# Mutations at a nanobody interface with a U-box protein

The site on this U-box domain-containing protein from Emiliania huxleyi poses a problem of mixed chemistry. Nonpolar side chains, including isoleucine, leucine, proline and tryptophan, lie among arginines and glutamates on a surface of loops and helices. A binder has to cover the former without stranding the charged groups or the exposed backbone away from water.

Target sequence: ERPTEHICPISLQRMIEPVIAADGRTYERTAIQEWFFRGRLDSPCTREQMPHRELVPNHALRVLIRDWAQ

Starting nanobody (VHH) sequence: QVQLQESGGGLVQTGGSLRLSCKASGRTSIIGVVAWSRQAPGKQREFVASIILIDGMAYYSGSVKGRFTVSRDNAKETVYLQMNDLKPEDSAVYYCAAARNMLDLLDSDGPVYWGRGTQVTVSS

Predicted complex (target, then binder):
């Protein structure tokens, strides 16, 4: 069974490009970008406001997701 | 179509506990996330907690973190909200909502299914 950390909390699908948001959580890049596009700056998980919308690639998780044996 | 039915609300003293249930019926295979929200008189509806059904990962608002726990029983198609250490400010109508994903929960035009709500009243 795929680890829960590989699943985007927004899209509920396996992440291809995991990025870290200002709430310290990792999302699929396109999913968190859509969240922002809809005018939201709050955390998808906690609904607390985030200080910014910058996203940082989560390279370590991307490797783990890509290399997962199924 | 999906129908949701909340239950478990009631009157409880400060410091007490209640467990709410949200039972889903109908075409439940399309549901990926269930969220609890609440609305007190004169206030905006606010997020309480959510749970992703496939993996059970749960998320909480800051106001309830550490006191509330959301869980699921997929065989019974039911999501629970265990509320401990209740405070008067927790008094509200609690609603469950279900959607395919977190983005659909935001979308006023998207397929979000709501329950009718259950009243929780915490006496001081």
């Amino acid at each position: 069974e795929r680890p829960t950390e590989h699943i985007c909390p927004i899209s509920l699908q396996r992440m291809i490009e995991p990025v870290i948001a200002a709430d310290g959580r990792t999302y699929e890049r396109t999913a968190i970008q859509e969240w922002f596009f809809r005018g939201r700056l709050d955390s998808p998980c906690t609904r607390e406001q985030m200080p910014h919308r910058e996203l940082v690639p989560n390279h370590a998780l991307r490797v783990l997701i890509r290399d997962w044996a199924q | 179509q999906v129908q949701l039915q909340e239950s478990g609300g009631g009157l409880v003293q400060t410091g007490g506990s209640l467990r709410l249930s949200c039972k889903a019926s109908g075409r439940t295979s399309i549901i990926g996330v269930v969220a609890w929200s609440r609305q007190a008189p004169g206030k905006q509806r606010e997020f309480v907690a959510s749970i992703i059904l496939i993996d059970g990962m749960a998320y909480y608002s800051g106001s309830v973190k550490g006191r509330f726990t959301v869980s699921r029983d997929n065989a019974k198609e039911t999501v629970y909200l265990q509320m401990n250490d209740l405070k008067p400010e927790d008094s509200a109508v609690y609603y469950c909502a279900a959607a395919r994903n977190m983005l659909d929960l935001l979308d006023s035009d998207g397929p979000v299914y709501w329950g009718r709500g259950t009243q929780v009243t915490v006496s001081s």

Numbering is sequential along each chain and follows no antibody scheme. Every structure and every change in binding described here is computed rather than measured.

In the starting model, binder CDR3 residues 101 to 103 lie along target I10 to L12, and binder L106 meets target W35 and R40. CDR2 reaches target T4, P9, L12 and C45, while framework F47 rests against target T46 and R47. All mutations are in the binder, and each variant is compared with the parent sequence, meaning the best design up to that point.

## I54F and Y59P

The predicted effect of I54F with Y59P on binding, judged against the starting sequence, is a large improvement. In CDR2, I54 has no stable partner, whereas the larger F54 ring reaches target T4 and I7. P59 keeps the contact with target C45 and adds T46, and binder M57 also settles against C45. Broader nonpolar coverage may explain the gain, though neither mutation is isolated. Both carry forward.

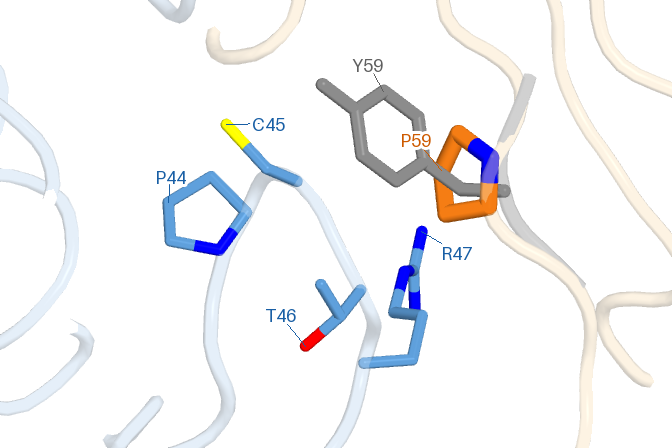
Y59P near target P44, C45, T46 and R47, with the old binder laid onto the new pose (old side chain gray, new orange, target residues blue). In every panel, a dashed line is a polar contact in that particular model; the description keeps to bonds found in a majority of the models.

## F54N, M57I and M102F

In silico, this variant's affinity declines sharply relative to the parent sequence. N54 gives up target T4 and I7, and I57 keeps target C45 but loses P9. In CDR3, F102 retains the backbone hydrogen bond with target I10 but leaves W35, and neighboring binder L103 loses target W35 and R38. A rigid ring may fit poorly in place of flexible methionine, but the losses span both loops.

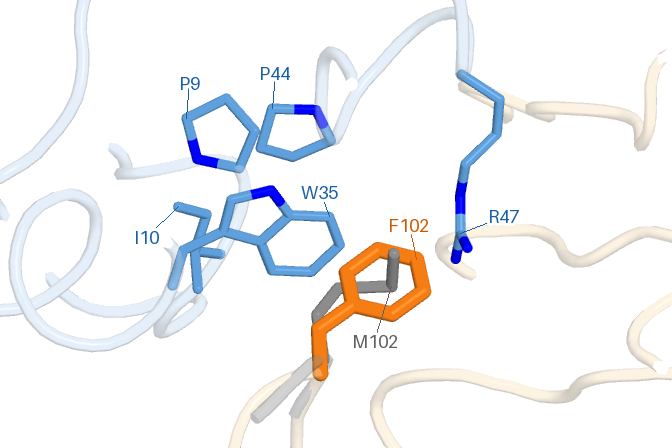
M102F beside target P9, I10, W35, P44 and R47.

## P59Y and M102L

Checked in silico, P59Y with M102L looks like a major downgrade. Y59 holds target C45 but not T46. L102 stays on target I10 and exchanges W35 for P44. Elsewhere, binder I52 loses target P9, and binder L103 no longer lies against target R38. These scattered losses may add up, but they do not single out either mutation.

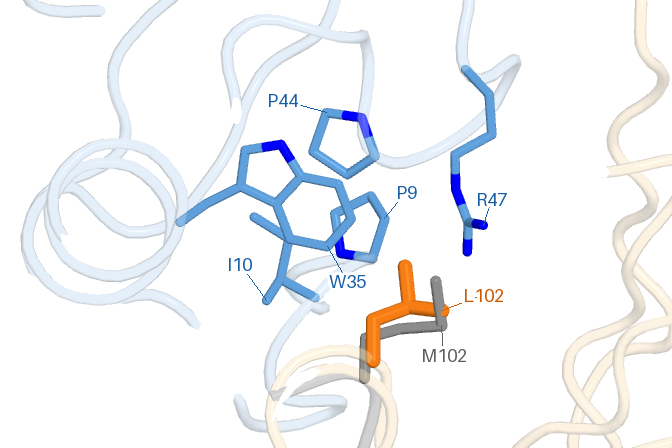
M102L with target P9, I10, W35, P44 and R47.

## V33I and P59Y

After V33I and P59Y, the binder is expected to show a large loss in affinity. The extra carbon at CDR1 position 33 still only grazes target L12. Y59 again drops target T46 and binder M57 leaves target C45, although binder M102 gains target P44. Looser CDR2 packing is a plausible cause.

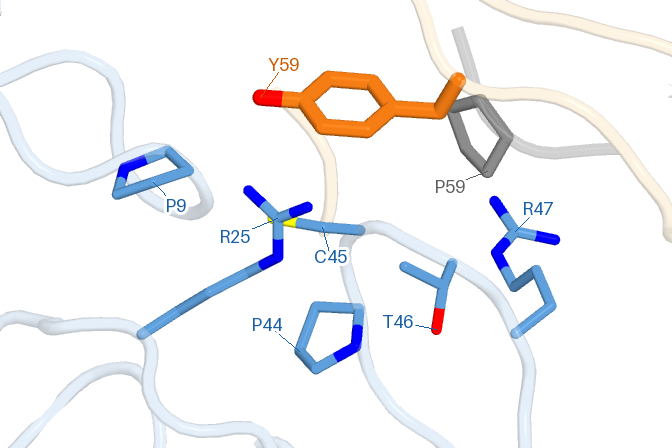
P59Y among target P9, R25, P44, C45, T46 and R47.

## P59L and L106I

What P59L with L106I does to predicted binding is reduce it greatly. L59 shifts from target C45 toward R47 while keeping T46, and binder I52 loses target P9. In CDR3, I106 branches closer to the backbone than leucine and no longer reaches target R38. Binder D107 forms a salt bridge with that arginine, apparently without making up the difference.

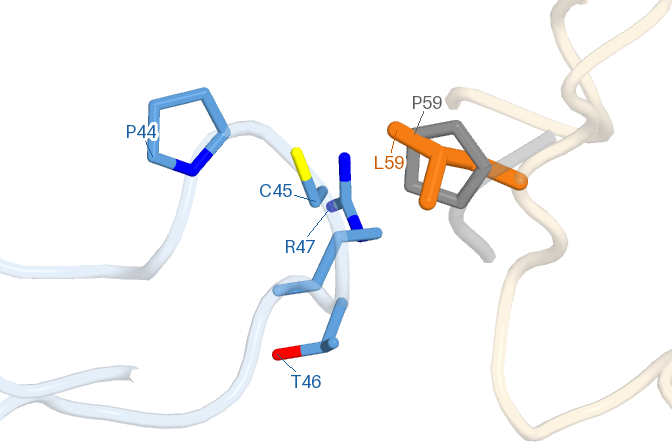
P59L beside target P44, C45, T46 and R47.

## D55N, P59Y and M102L

The computed effect of these mutations on binding is a large reduction. N55 sits closer to target T4, but binder F54 loses that residue. Target T46 passes from binder position 59 to F47, and binder M57 leaves target C45. L102 again trades target W35 for P44. Removing the charge at position 55 thus fails to rescue the P59Y and M102L pair.

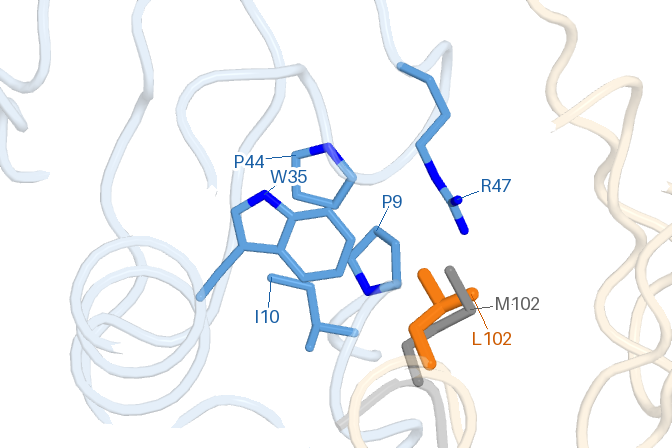
M102L near target P9, I10, W35, P44 and R47.

## F54I, D55N and P59Y

In silico, this variant's affinity is on par with the parent sequence, which is retained. I54 loses target T4 and I7, while N55 closes on T4 and Y59 spreads across target P9, R25 and C45. The wider tyrosine contact may offset the missing ring. Yet this is simply the starting sequence plus D55N, and the contacts do not fully explain why it matches the parent.

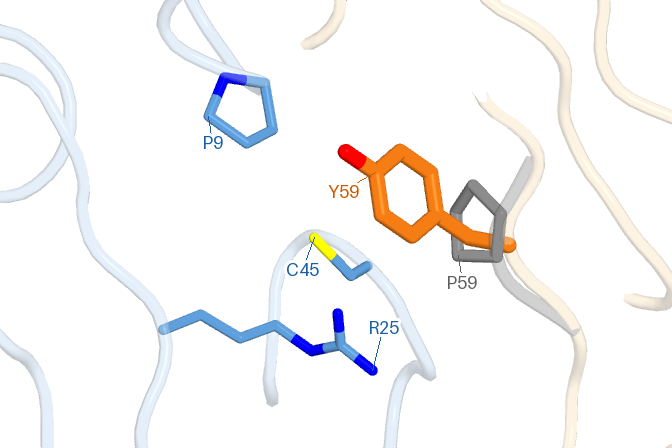
P59Y near target P9, R25 and C45, with the old binder laid onto the new pose.

## P59Y, A99M and M102L

Checked in silico, this combination looks like an upgrade, and it becomes the parent sequence. Y59 rests on target C45, and L102 meets target I10 and P44 with its backbone hydrogen bond intact. Binder N101 gains a hydrogen bond to the target S11 backbone, and binder L106 extends to target E34, although several CDR2 contacts lapse.

Only A99M separates this variant from the much poorer P59Y and M102L pair, so methionine makes the difference in this background. M99 has no persistent target contact, which suggests an indirect effect, perhaps on the shape of CDR3.

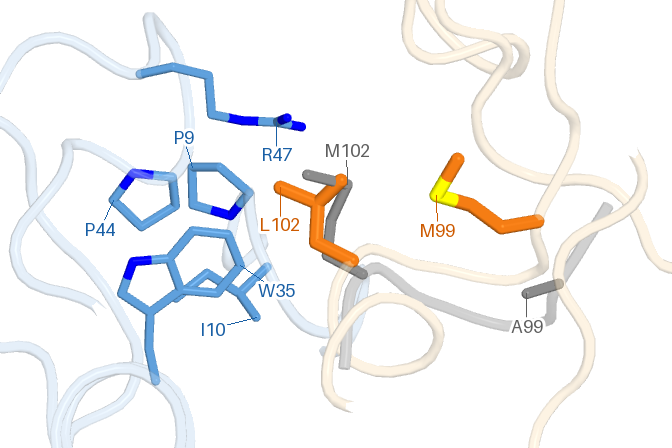
M102L and A99M with target P9, I10, W35, P44 and R47.

## R100L, L103Q and L106D

After these CDR3 mutations, the binder is predicted to lose much of its affinity relative to the new parent sequence. No reliable pose emerges, so only the old contacts offer clues. R100 skims target L12, L103 covers target I10, and L106 lies against target E34, W35, R38 and R40. Polar replacements for the leucines probably cover this surface poorly, and aspartate is especially costly to remove from water.

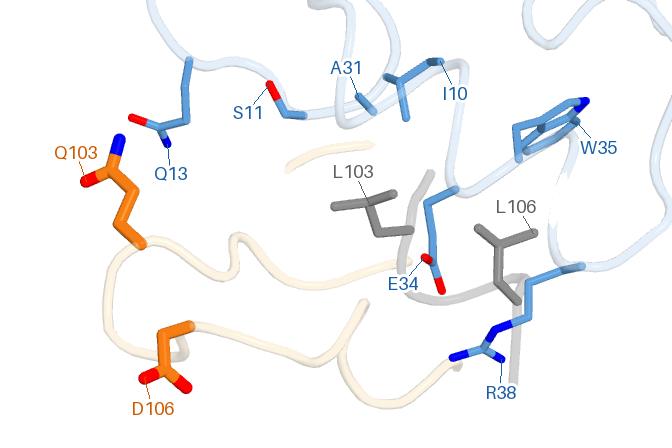
L106D and L103Q laid onto the earlier design's pose, near target I10, E34, W35 and R38.

## D55H and Y59H

The modelled effect of D55H with Y59H is a large reduction in binding. H55 still meets target T4, and H59 still meets target C45. Histidine offers a smaller ring than tyrosine, but the unchanged contacts leave the loss unexplained.

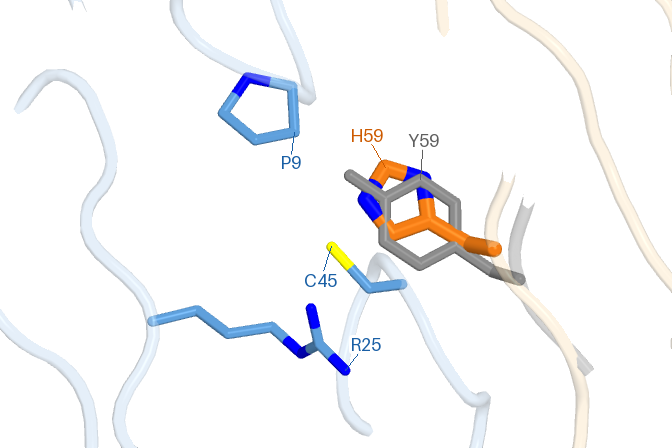
Y59H beside target P9, R25 and C45.

## F54Y and L102A

In silico, this variant's affinity falls far below that of the parent sequence. With its added hydroxyl, Y54 leaves target I7 and only brushes T4. A102 preserves the backbone hydrogen bond and contact with target I10 but falls short of P44. Both mutations remove nonpolar contact, and either could be responsible.

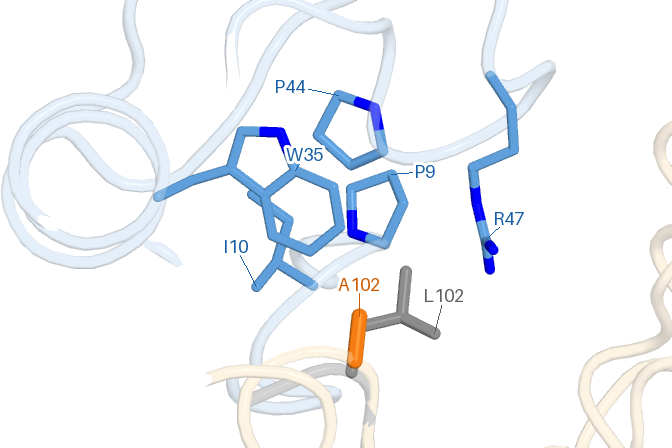
L102A with target P9, I10, W35, P44 and R47.

## R100P, L102N and L105I

Checked in silico, this set looks like a severe downgrade, and the complex cannot be modelled with confidence. In the parent sequence, R100 and L105 touch the target only lightly, while L102 sits against target I10 and P44. Asparagine would bring a polar amide to that nonpolar spot, and proline may distort the CDR3 backbone.

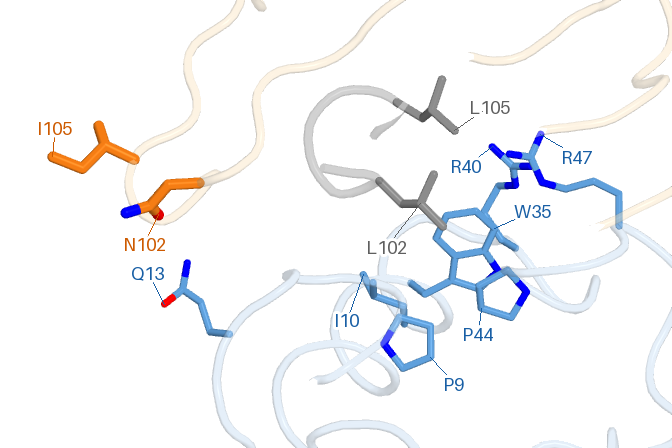
L102N and L105I laid onto the earlier design's pose, near target I10, W35, R40, P44 and R47.

## F54W and S108D

After F54W and S108D, the binder is expected to show parity with the parent sequence. W54 keeps target I7 and adds T4, while CDR3 position 108 has no steady partner as either serine or aspartate. The site appears to have room for a larger ring, without evident benefit, and neither mutation is kept.

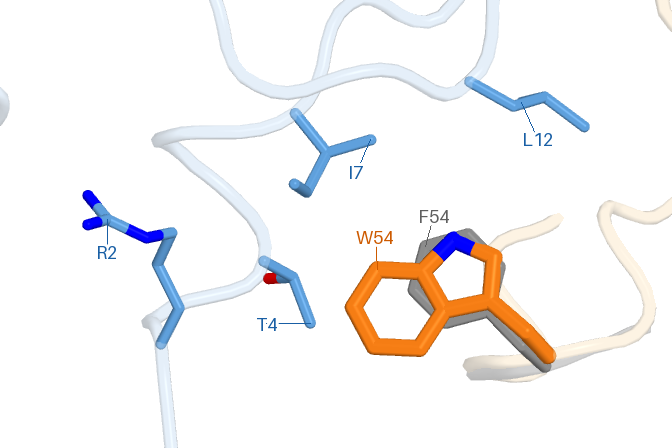
F54W beside target R2, T4, I7 and L12.

## Y59R, L106R and D107R

What these arginines do to predicted binding is reduce it drastically, leaving no dependable pose. They replace Y59 on target C45, L106 on the patch around target W35, and D107 at the edge of target R38. Repulsion from target R25, R38 and R40 is a reasonable inference, along with the loss of leucine's fit.

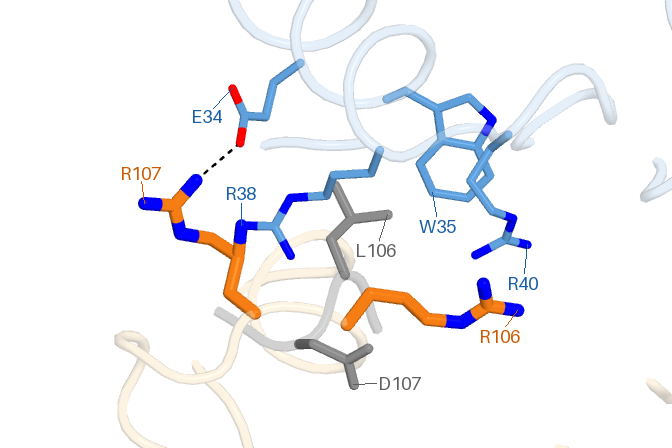
L106R and D107R with target E34, W35, R38 and R40.

## L103F and L106T

The predicted effect of L103F with L106T is a large reduction in binding. F103 extends beyond target I10 to S11, A31 and E34, while the smaller T106 loses E34. Binder D107 gains a salt bridge to target R38, but binder N101 loses its hydrogen bond to target S11. The added contacts may reflect a displaced loop more than a closer fit.

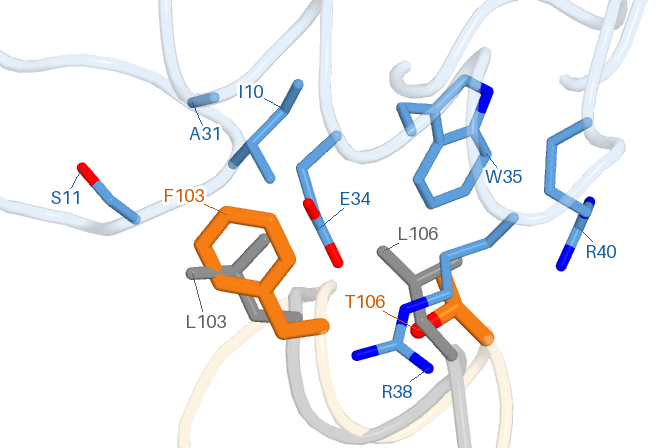
L106T and L103F among target I10, S11, A31, E34, W35, R38 and R40.

## V33I, D55N and D107S

In silico, this variant's affinity is about level with the parent sequence, which stays in place. I33 remains on target L12 and N55 on target T4, and S107 is as marginal to target R38 as the aspartate it replaces. The hydrogen bond from binder N101 to target S11 disappears, so neither that bond nor the two acidic side chains appear essential here.

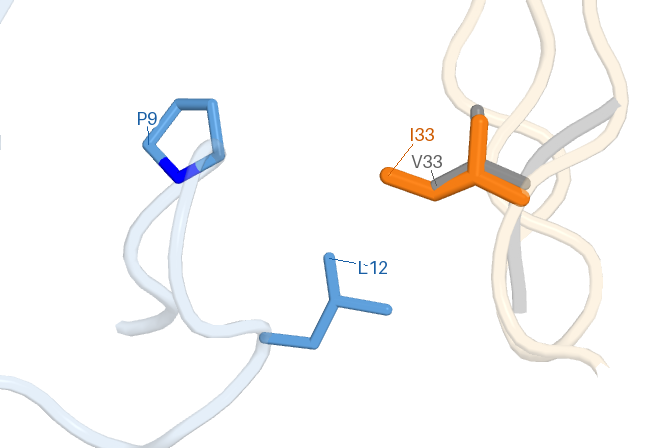
V33I beside target P9 and L12.

## D55G and Y59Q

Checked in silico, D55G with Y59Q looks like a downgrade. Q59 keeps target C45 and adds a hydrogen bond to target R25, while G55 nearly loses target T4. An exposed hydrogen bond competes with water and may not repay the loss of an aromatic ring or the added flexibility of glycine.

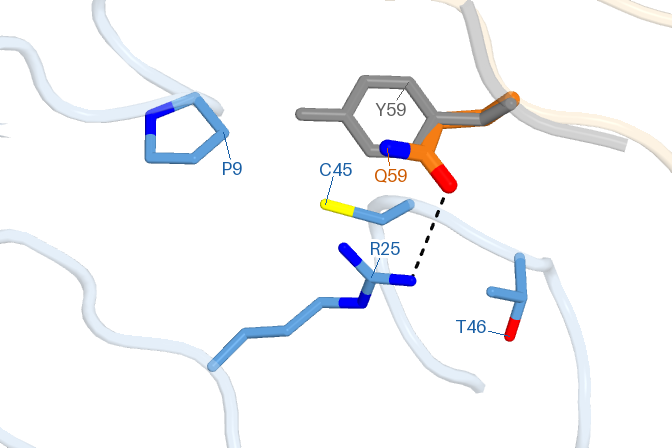
Y59Q near target P9, R25, C45 and T46.

## I52L, Y59H and L106Q

After these mutations, the binder is predicted to show a large loss in affinity, and its placement is uncertain. In the parent sequence, I52 contacts target L12, Y59 contacts target C45, and L106 covers target W35 and its neighbors. A polar amide at position 106 may suit that patch poorly, but the CDR2 mutations could also contribute.

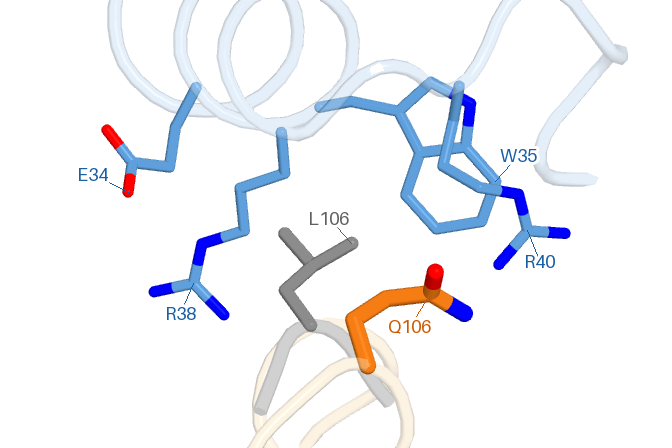
L106Q with target E34, W35, R38 and R40.

## The resulting design and the site's preferences

The best design overall carries I54F, A99M and M102L, with position 59 returned to tyrosine. Its predicted binding is far better than that of the starting sequence, and its interface is modelled with confidence.

Final sequence: QVQLQESGGGLVQTGGSLRLSCKASGRTSIIGVVAWSRQAPGKQREFVASIILFDGMAYYSGSVKGRFTVSRDNAKETVYLQMNDLKPEDSAVYYCAAMRNLLDLLDSDGPVYWGRGTQVTVSS

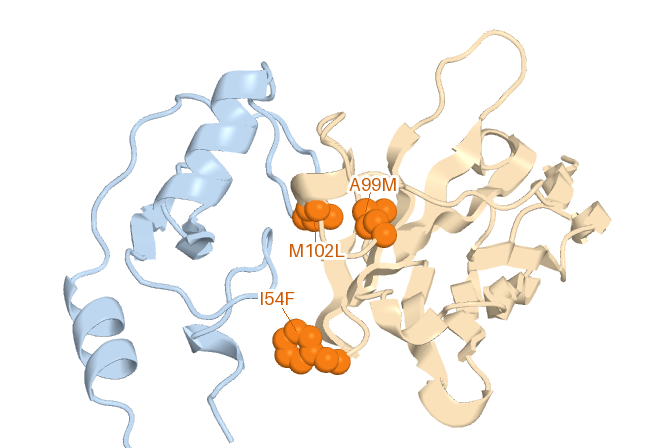
The whole final complex, with the target pale blue, the binder pale orange and side chains that differ from the start as orange spheres.

The predictions favor a CDR3 with medium-sized aliphatic side chains: L102 on target I10 and P44, L103 on target I10, and L106 on target W35 and its charged neighbors. A backbone hydrogen bond joins binder position 102 to target I10. Methionine is favored at position 99 alongside Y59 and L102, despite having no steady target contact.

In CDR2, they favor phenylalanine or tryptophan at position 54 against target I7, and tyrosine or proline at position 59 against target C45, depending on the surrounding sequence. Binder V33 and I52 on target L12, and binder F47 on target T46 and R47, supply further nonpolar contact. Some polar substitutions appear tolerated at binder positions 55, 107 and 108.

The predictions disfavor small, polar or aromatic replacements for the interface leucines of CDR3, even isoleucine at position 106, and added positive charge near the target's arginines. These cautions come from combined mutations, so each position's share is uncertain. An extra salt bridge or hydrogen bond is no assurance of better predicted binding when nonpolar fit is disturbed.